# Shaping a minibinder to a DUF3253 protein

The target is a DUF3253 domain-containing protein from Acidisoma: MDELNGQVEATETAADAGAEKKLNSYEAAILLMVAKTEGGKSITPADVAMSLSENWRPVLHHVRAAARRLAEQGLIEILRHGKPVEPAAMKGVIRLRLKQSS

The starting design is a 75-residue minibinder: QEEEEEEERMLRILLIVLRSLRDIWRDEIRGIRHAGSAGAGHVSAASIIFRLMILAKDFWQELRRAKEAAAKKRQ

Computed backbone of the complex, before any changes:
């Protein structure tokens, strides 16, 4: 007898934690790249786009939209001139950083 | 210790991504077969997913490297 029913039920219970909010490819890539970056340092949306595709320009706006969604979820910070900004107010040149634990 | 906290954060991120990967594969592959041109037609969804898996593998290797470095500092 396997315990898969227990795992499925736990997965559905974890829906409270965000299972409905599955990551798309762009969101996952952002998280992986910002998590690799040492604390305090940041990356750009272009860095993420270039890692995902040779033809990265069409990907760029997908990355920016994904960054907004992650920031709204509290997973990353969007920075302008080294300072966090509201996700809804992001425009122009931005950088991305993993949300710090403090 | 900051190094252990970093390892835990990296592992948590990896686990979140891994939980999502099966669904990402399923949805993106189905989208390729049924996409008009508006989906990922200009940029291959399969290519994006492949690059994402490379990122995840690289992330896993960095996690192992950090774990090895922490073990060495304890000696």
């Amino acid at each position: 007898m396997d315990e898969l029913n227990g795992q499925v039920e736990a997965t559905e219970t974890a829906a409270d934690a965000g299972a409905e909010k599955k990551l798309n490819s762009y969101e996952a890539a952002i998280l992986l790249m910002v998590a690799k970056t040492e604390g305090g340092k940041s990356i750009t949306p272009a860095d993420v786009a270039m890692s995902l595709s040779e033809n990265w320009r069409p990907v760029l706006h997908h990355v920016r939209a994904a960054a907004r969604r992650l920031a709204e979820q509290g997973l990353i910070e969007i920075l302008r001139h080294g300072k966090p900004v509201e996700p809804a107010a992001m425009k122009g040149v931005i950088r991305l950083r993993l949300k710090q634990s403090s | 210790q900051e190094e252990e906290e970093e390892e835990e954060r990296m592992l948590r991120i990896l686990l979140i991504v891994l939980r999502s990967l099966r669904d990402i594969w399923r949805d993106e592959i189905r989208g390729i077969r049924h996409a008009g041109s508006a989906g990922a037609g200009h940029v291959s969804a399969a290519s994006i997913i492949f690059r994402l898996m490379i990122l995840a593998k690289d992330f896993w290797q960095e996690l192992r490297r950090a774990k090895e470095a922490a073990a060495k500092k304890r000696q």

The site is a largely nonpolar helical face of the target, running from Ala28 to Lys36 and flanked by Leu23, Leu52 and Leu98. The binder lays two helices against it, and the loop between them reaches the target's Pro58 and Val59. All structures and binding effects here are inferred by computation rather than observed. Each mutant is compared with the baseline, the best design so far.

## The first helix, from Leu23 to Leu98 of the target

The first mutant has glutamine in place of the binder's Ser20, which touches the target's Leu23 and hydrogen-bonds to its backbone. Calculations indicate that the change disfavors complex formation. Glutamine keeps both interactions, but the binder's Ile16 loses the target's Leu23, and its Asp23 loses Lys22. The longer side chain may push these neighbors away.

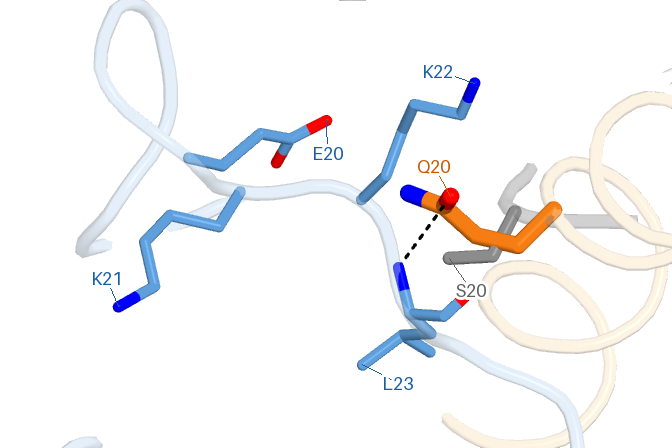
Glutamine (orange) in place of the binder's Ser20 (gray), with target residues Glu20 to Leu23 in blue. Throughout, dashed lines are the polar contacts of just the one model drawn; the discussion ignores those that don't recur across predictions.

Next comes threonine in place of the binder's Ile13, which rests on the target's Leu31, Ala35 and Leu98. Predicted affinity stays about level with the baseline. Threonine gives up Leu98 but keeps the others, while the binder's Ile24 gains the target's Ser25. Branched like isoleucine, threonine probably preserves enough of the fit.

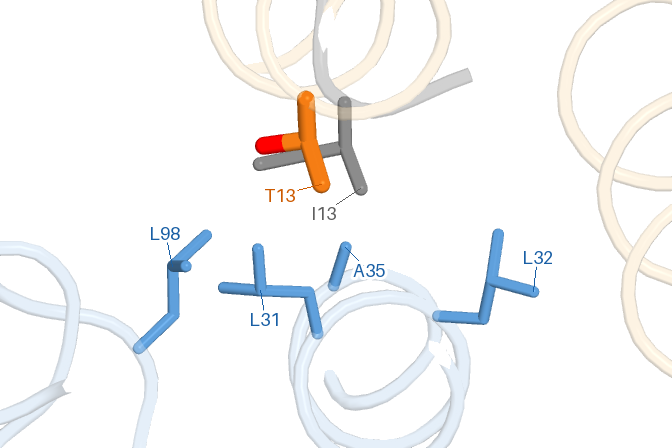
Threonine at binder position 13, with the target's Leu31, Leu32, Ala35 and Leu98.

## Both helices around the target's Ser25 and Ala29

On the second helix, the binder's Leu52 lies against the target's Ser25, Ala28 and Ala29. With tyrosine in its place, modelled affinity trails the baseline by a wide margin. No reliable bound arrangement emerges, so contacts cannot be read. Plausibly, the helix sits too close to these small residues to admit an aromatic ring.

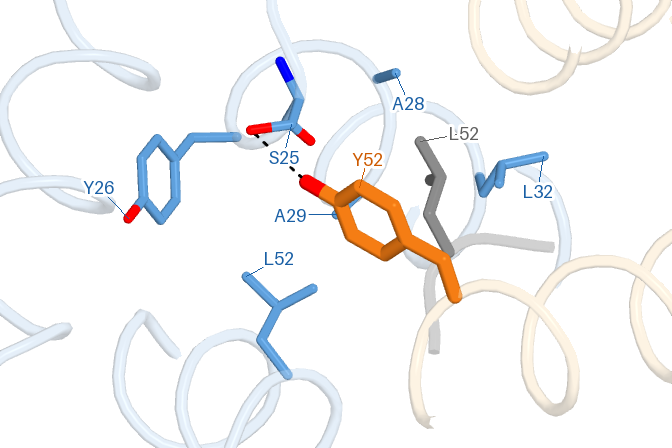
Tyrosine at binder position 52, with target residues including Ser25, Ala28 and Ala29.

Another mutant puts methionine in place of the binder's Ser20, the hydrogen-bond partner of the target's Leu23. Its predicted binding underperforms the baseline. Methionine leaves Leu23 for Asn24, and the binder also loses touch with the target's Lys22 and Pro58. Since glutamine keeps the hydrogen bond and still fares worse, length is the likelier shared problem.

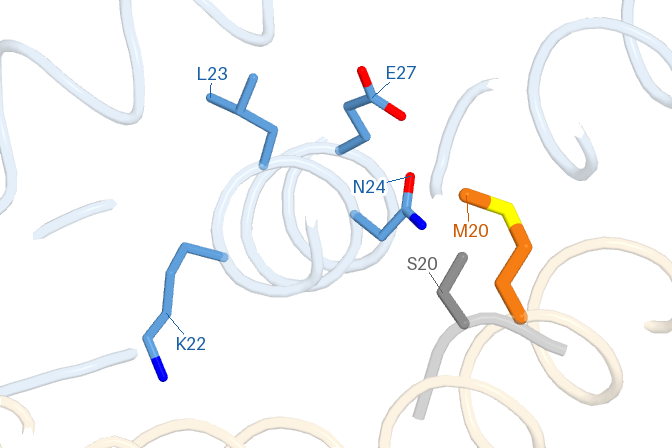
Methionine at binder position 20, with the target's Lys22, Leu23, Asn24 and Glu27.

The binder's Ile24 contacts the target's Leu23 and Asn24. Tyrosine in its place is calculated to disfavor the complex. The new residue moves to the target's Ser25, packing against it and forming a hydrogen bond. An exposed hydrogen bond must compete with water, and this one apparently does not repay the lost packing.

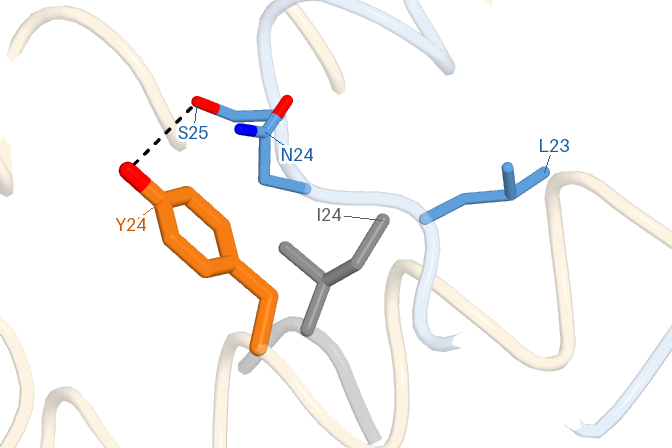
Tyrosine at binder position 24, with the target's Leu23, Asn24 and Ser25.

The next change is glutamate in place of the binder's Ile48, which leans on the target's Leu52. Computed affinity falls sharply, and the model finds no convincing placement for the binder. A likely cause is the cost of stripping water from a carboxylate to set it against leucine.

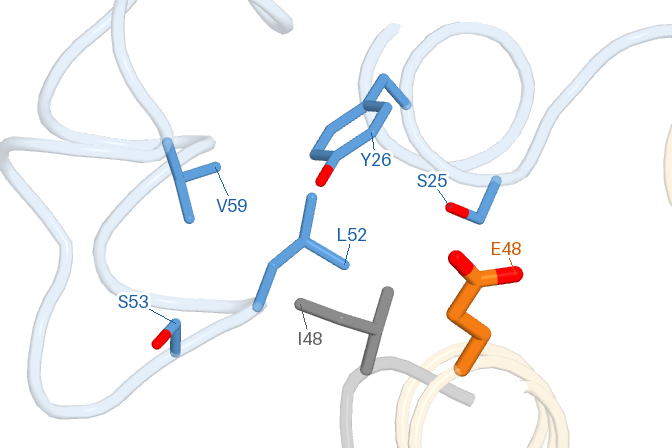
Glutamate at binder position 48, with target residues including Tyr26, Leu52 and Val59.

The binder's Ile49 only grazes the target's Ser25. The predicted affinity conferred by leucine in its place roughly equals that of the baseline. Leucine makes no consistent contact with the target, suggesting that this peripheral position has little direct interaction to lose.

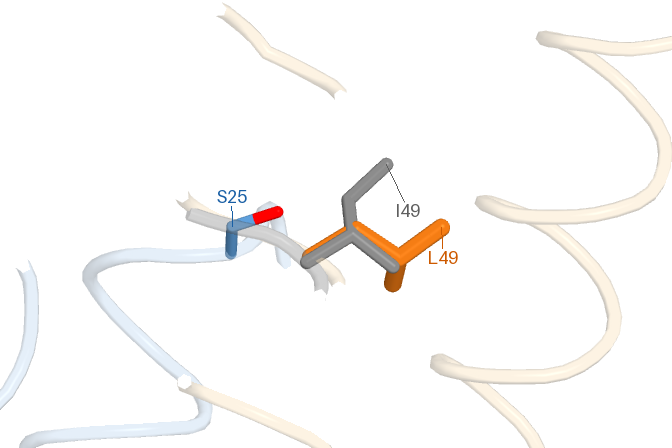
Leucine at binder position 49, with the target's Ser25.

Phenylalanine is then tried in place of the binder's Leu55, which sits on the target's Ala29 and Met33. In the model, this mutant's binding greatly underperforms the baseline. Its position on the target is uncertain, so any reason is tentative, but a rigid ring may be too bulky for the space between the helices.

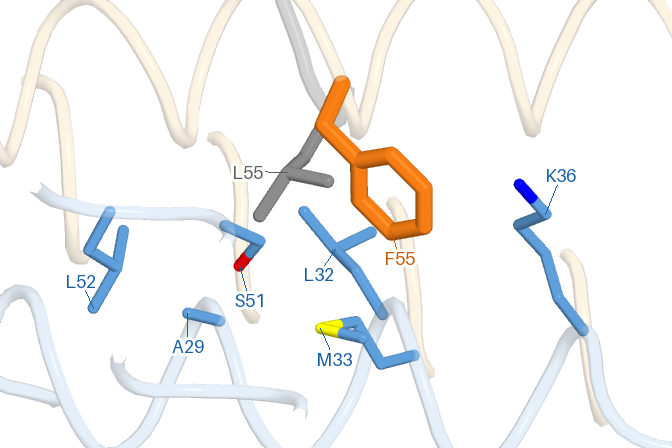
Phenylalanine at binder position 55, laid onto the earlier design's pose, with target residues including Ala29, Leu32, Met33 and Lys36.

The following mutant has threonine in place of the binder's Ile24, the residue against the target's Leu23 and Asn24. Calculations indicate that it disfavors association. Threonine merely brushes Leu23 and Ser25. Both a larger and a smaller hydroxyl-bearing residue thus fare worse, which points to a preference for isoleucine's nonpolar shape.

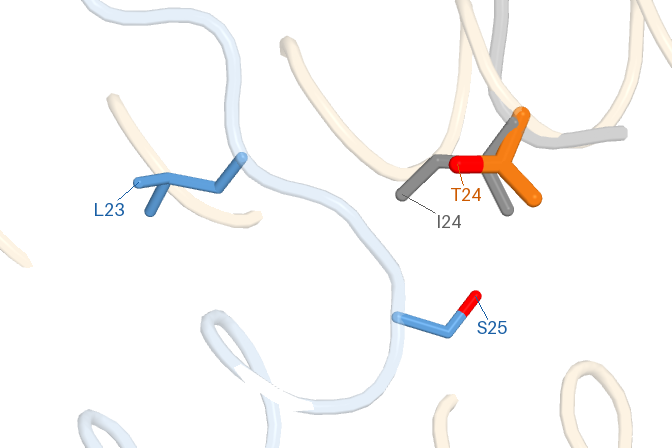
Threonine at binder position 24, with the target's Leu23 and Ser25 and the old binder laid onto the new pose.

With aspartate in place of the binder's Ile49, which hardly reaches the target's Ser25, predicted affinity stays about level. Aspartate hydrogen-bonds to Ser25. In the binder's loop, Ala38 and Gly39 form backbone hydrogen bonds to the target's Tyr26 and His62, and Ala40 takes over Pro58 from Val43. The binder's Ile24 loses the target's Asn24. Gains and losses may cancel, and the starting design remains the baseline.

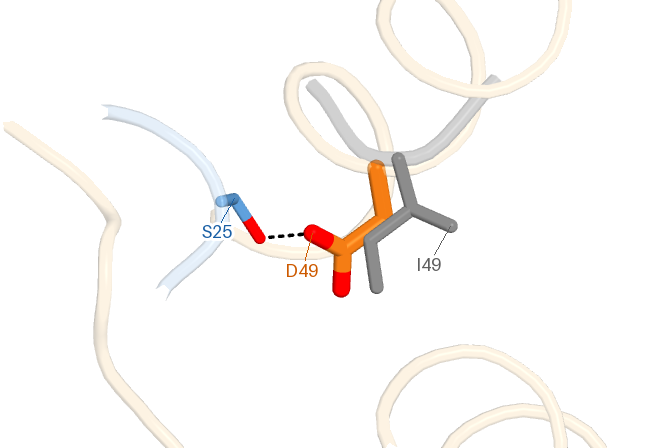
Aspartate at binder position 49, with the target's Ser25.

## The target's helical face, from Ser25 to Lys36

The binder's Met10 makes glancing contact with the target's Ala35. The modelled affinity conferred by arginine in its place exceeds that of the baseline, and Arg10 is carried forward. Arginine hydrogen-bonds to the backbone of Ala35. Carbonyls near the end of a helix often lack partners, so a long, positive hydrogen-bond donor probably suits this spot.

Other contacts shift too. The binder's Ala40 meets the target's Pro58 and Val59, and its Val43 meets Asn55, while its Leu55 leaves Ala29 and Met33.

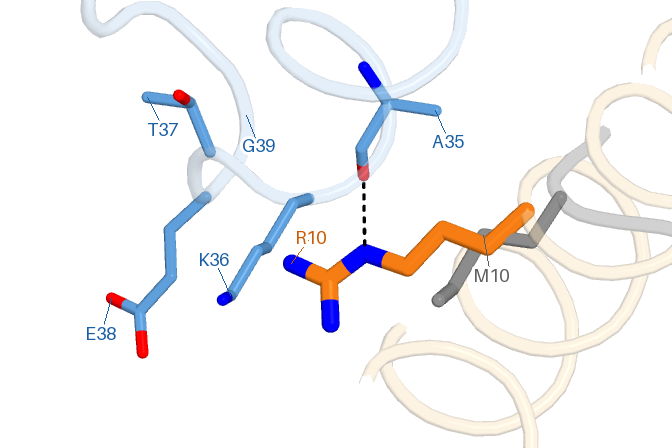
Arginine at binder position 10, with target residues Ala35 to Gly39.

On this baseline, alanine is tried in place of the binder's Ile49, still at the fringe of the target's Ser25. Predicted binding underperforms the baseline. Alanine likewise skims Ser25, while the binder's Ala40 loses the target's Pro58 and Val59. Leucine and aspartate are tolerated on the earlier baseline, and the local contacts do not explain the difference.

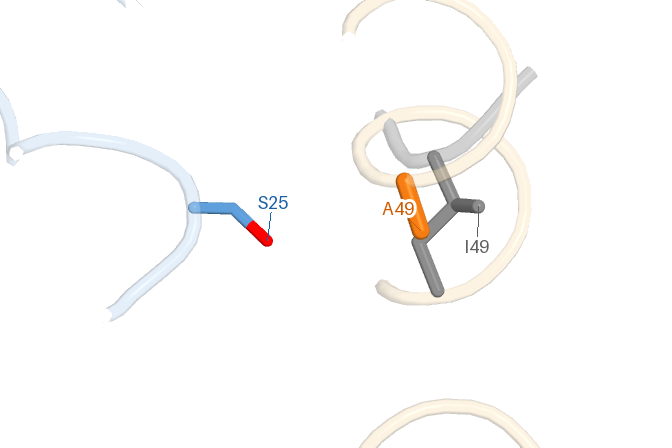
Alanine at binder position 49, with the target's Ser25.

Next is valine in place of the binder's Leu55, which now rests on the target's Ser51. Calculations indicate that the change favors complex formation, and the design with Arg10 and Val55 becomes the baseline. Valine packs against the target's Leu32 and Lys36. The binder's Arg9 and Arg10 gain hydrogen bonds to the target backbone at Lys99 and Lys36, respectively. Its Val17 moves from Ala28 to Leu31, and its Ala40 lets go of Pro58 and Val59.

Taken with the phenylalanine mutant, this suggests that a compact side chain at position 55 lets both helices settle more closely onto the target.

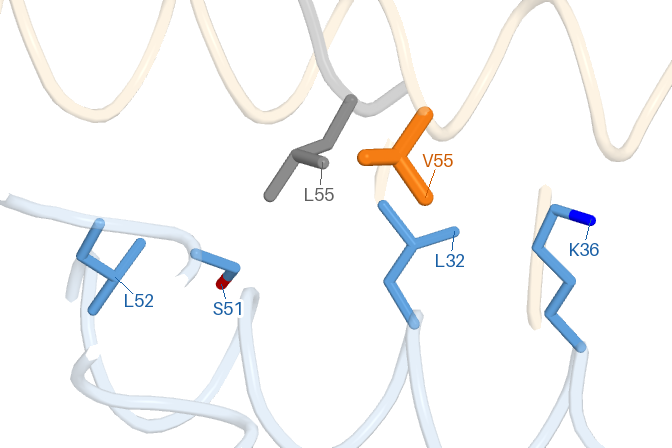
Valine at binder position 55, with the target's Leu32, Lys36, Ser51 and Leu52.

## The target's Leu23 and Leu32, and the binder's loop

Glutamine in place of the binder's Ser20 is tested again, now that serine touches the target's Leu23 without a hydrogen bond. Computed affinity falls far below the baseline. Glutamine packs on Leu23 and bonds to its backbone, and the binder's Phe59 gains the target's Leu32. These contacts do not account for the drop, although it agrees with a preference for a short side chain here.

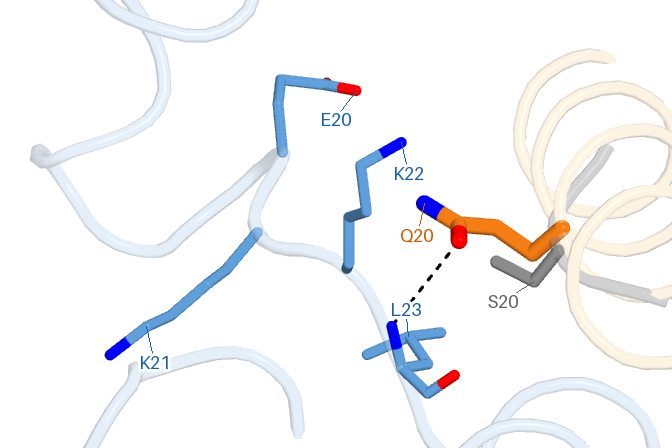
Glutamine at binder position 20, with target residues Glu20 to Leu23.

The binder's Leu14 lies just within reach of the target's Leu32. With phenylalanine in its place, predicted affinity trails the baseline by a large margin. The ring does pack against Leu32, but the binder's Arg51 loses its hydrogen bond to the backbone of the target's Leu52. Added bulk on the first helix may displace the second.

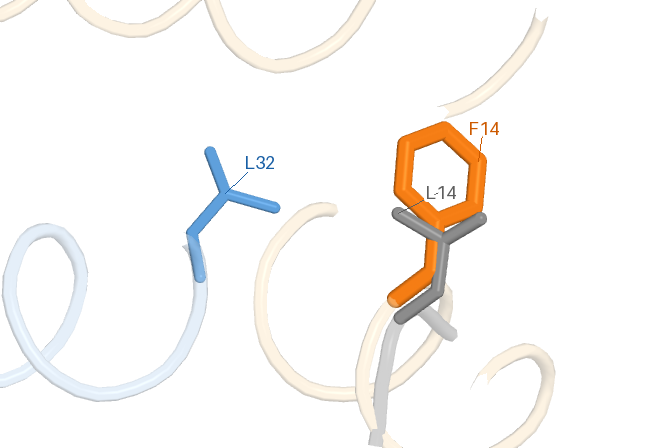
Phenylalanine at binder position 14, with the target's Leu32.

Another mutant has glutamate in place of the same Leu14, at the edge of the target's Leu32. Its modelled binding underperforms the baseline. Glutamate finds no lasting target contact, and the binder shifts. Its Ile16 gains the target's Lys21 and Leu23, and its Ser20 bonds to the Leu23 backbone. However, Arg10 loses its bond to the target's Lys36, Ile13 loses Ala35, and Ile24 loses Ser25. Leucine's size and nonpolar character may both help position the helices.

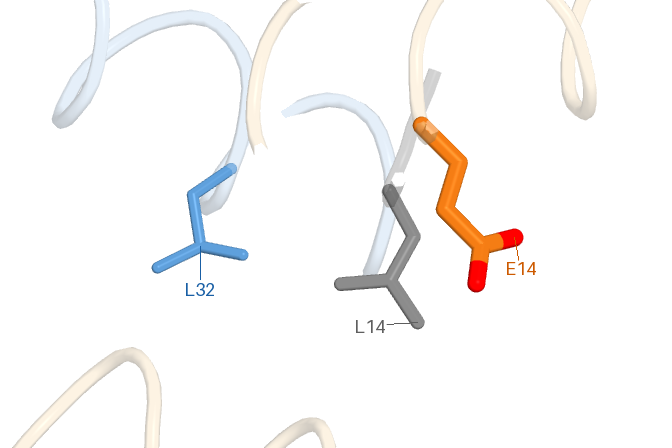
Glutamate at binder position 14, with the target's Leu32.

In the binder's loop, Val43 touches the target's Ser53 and Val59. Phenylalanine in its place is calculated to disfavor complex formation. The ring touches the same residues, so the contacts leave the decline unexplained.

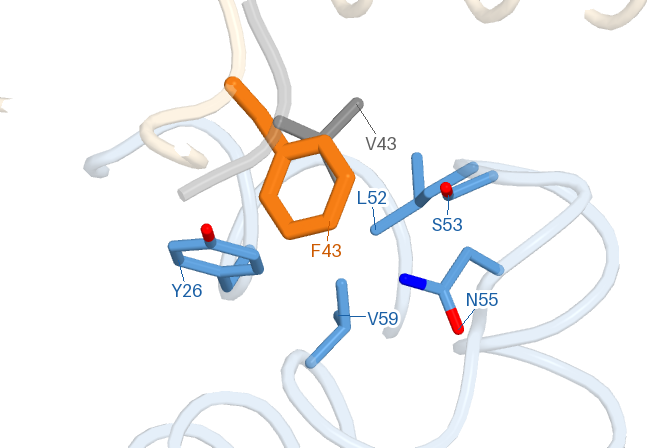
Phenylalanine at binder position 43, with target residues including Ser53, Asn55 and Val59.

## The complete interface

The best design carries arginine in place of Met10 and valine in place of Leu55. Its interface is modelled with confidence, and it is predicted to bind far better than the starting design.

Its sequence is: QEEEEEEERRLRILLIVLRSLRDIWRDEIRGIRHAGSAGAGHVSAASIIFRLMIVAKDFWQELRRAKEAAAKKRQ

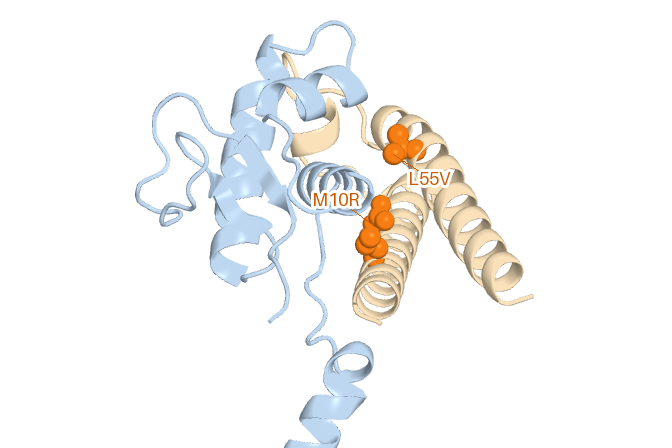
The final complex, with the target in pale blue, the binder in pale orange, and the changed side chains, Arg10 and Val55, as orange spheres.

The predictions favor a nonpolar center of modest side chains. On the binder's first helix, Ile13 and Val17 cover the target's Leu31, Leu32, Ala35 and Leu98. On the second, Ile48 meets the target's Tyr26 and Leu52, the binder's own Leu52 covers Ala28, Ala29 and Leu32, and a compact Val55 fits against Leu32 and Lys36.

At the rim, the modelled complex favors long hydrogen-bond donors that reach the target's backbone: Arg9 to Lys99, Arg10 to Ala35 and Lys36, and Arg51 to Leu52. The binder's Asp58 and Phe59 lie against the target's Lys36, and its Glu62 forms a salt bridge with that lysine. Of these rim positions, only 10 is tested directly.

The predictions also favor keeping the binder's short Ser20 and its aliphatic Leu14, Ile24 and Val43. Position 13 tolerates threonine, and position 49 tolerates leucine or aspartate, though alanine there fares worse. They argue against long side chains at 20, glutamate at 14 or 48, threonine at 24, and aromatic rings at 14, 24, 43, 52 or 55. On this surface, a good fit appears to matter more than added bulk or an extra hydrogen bond alone.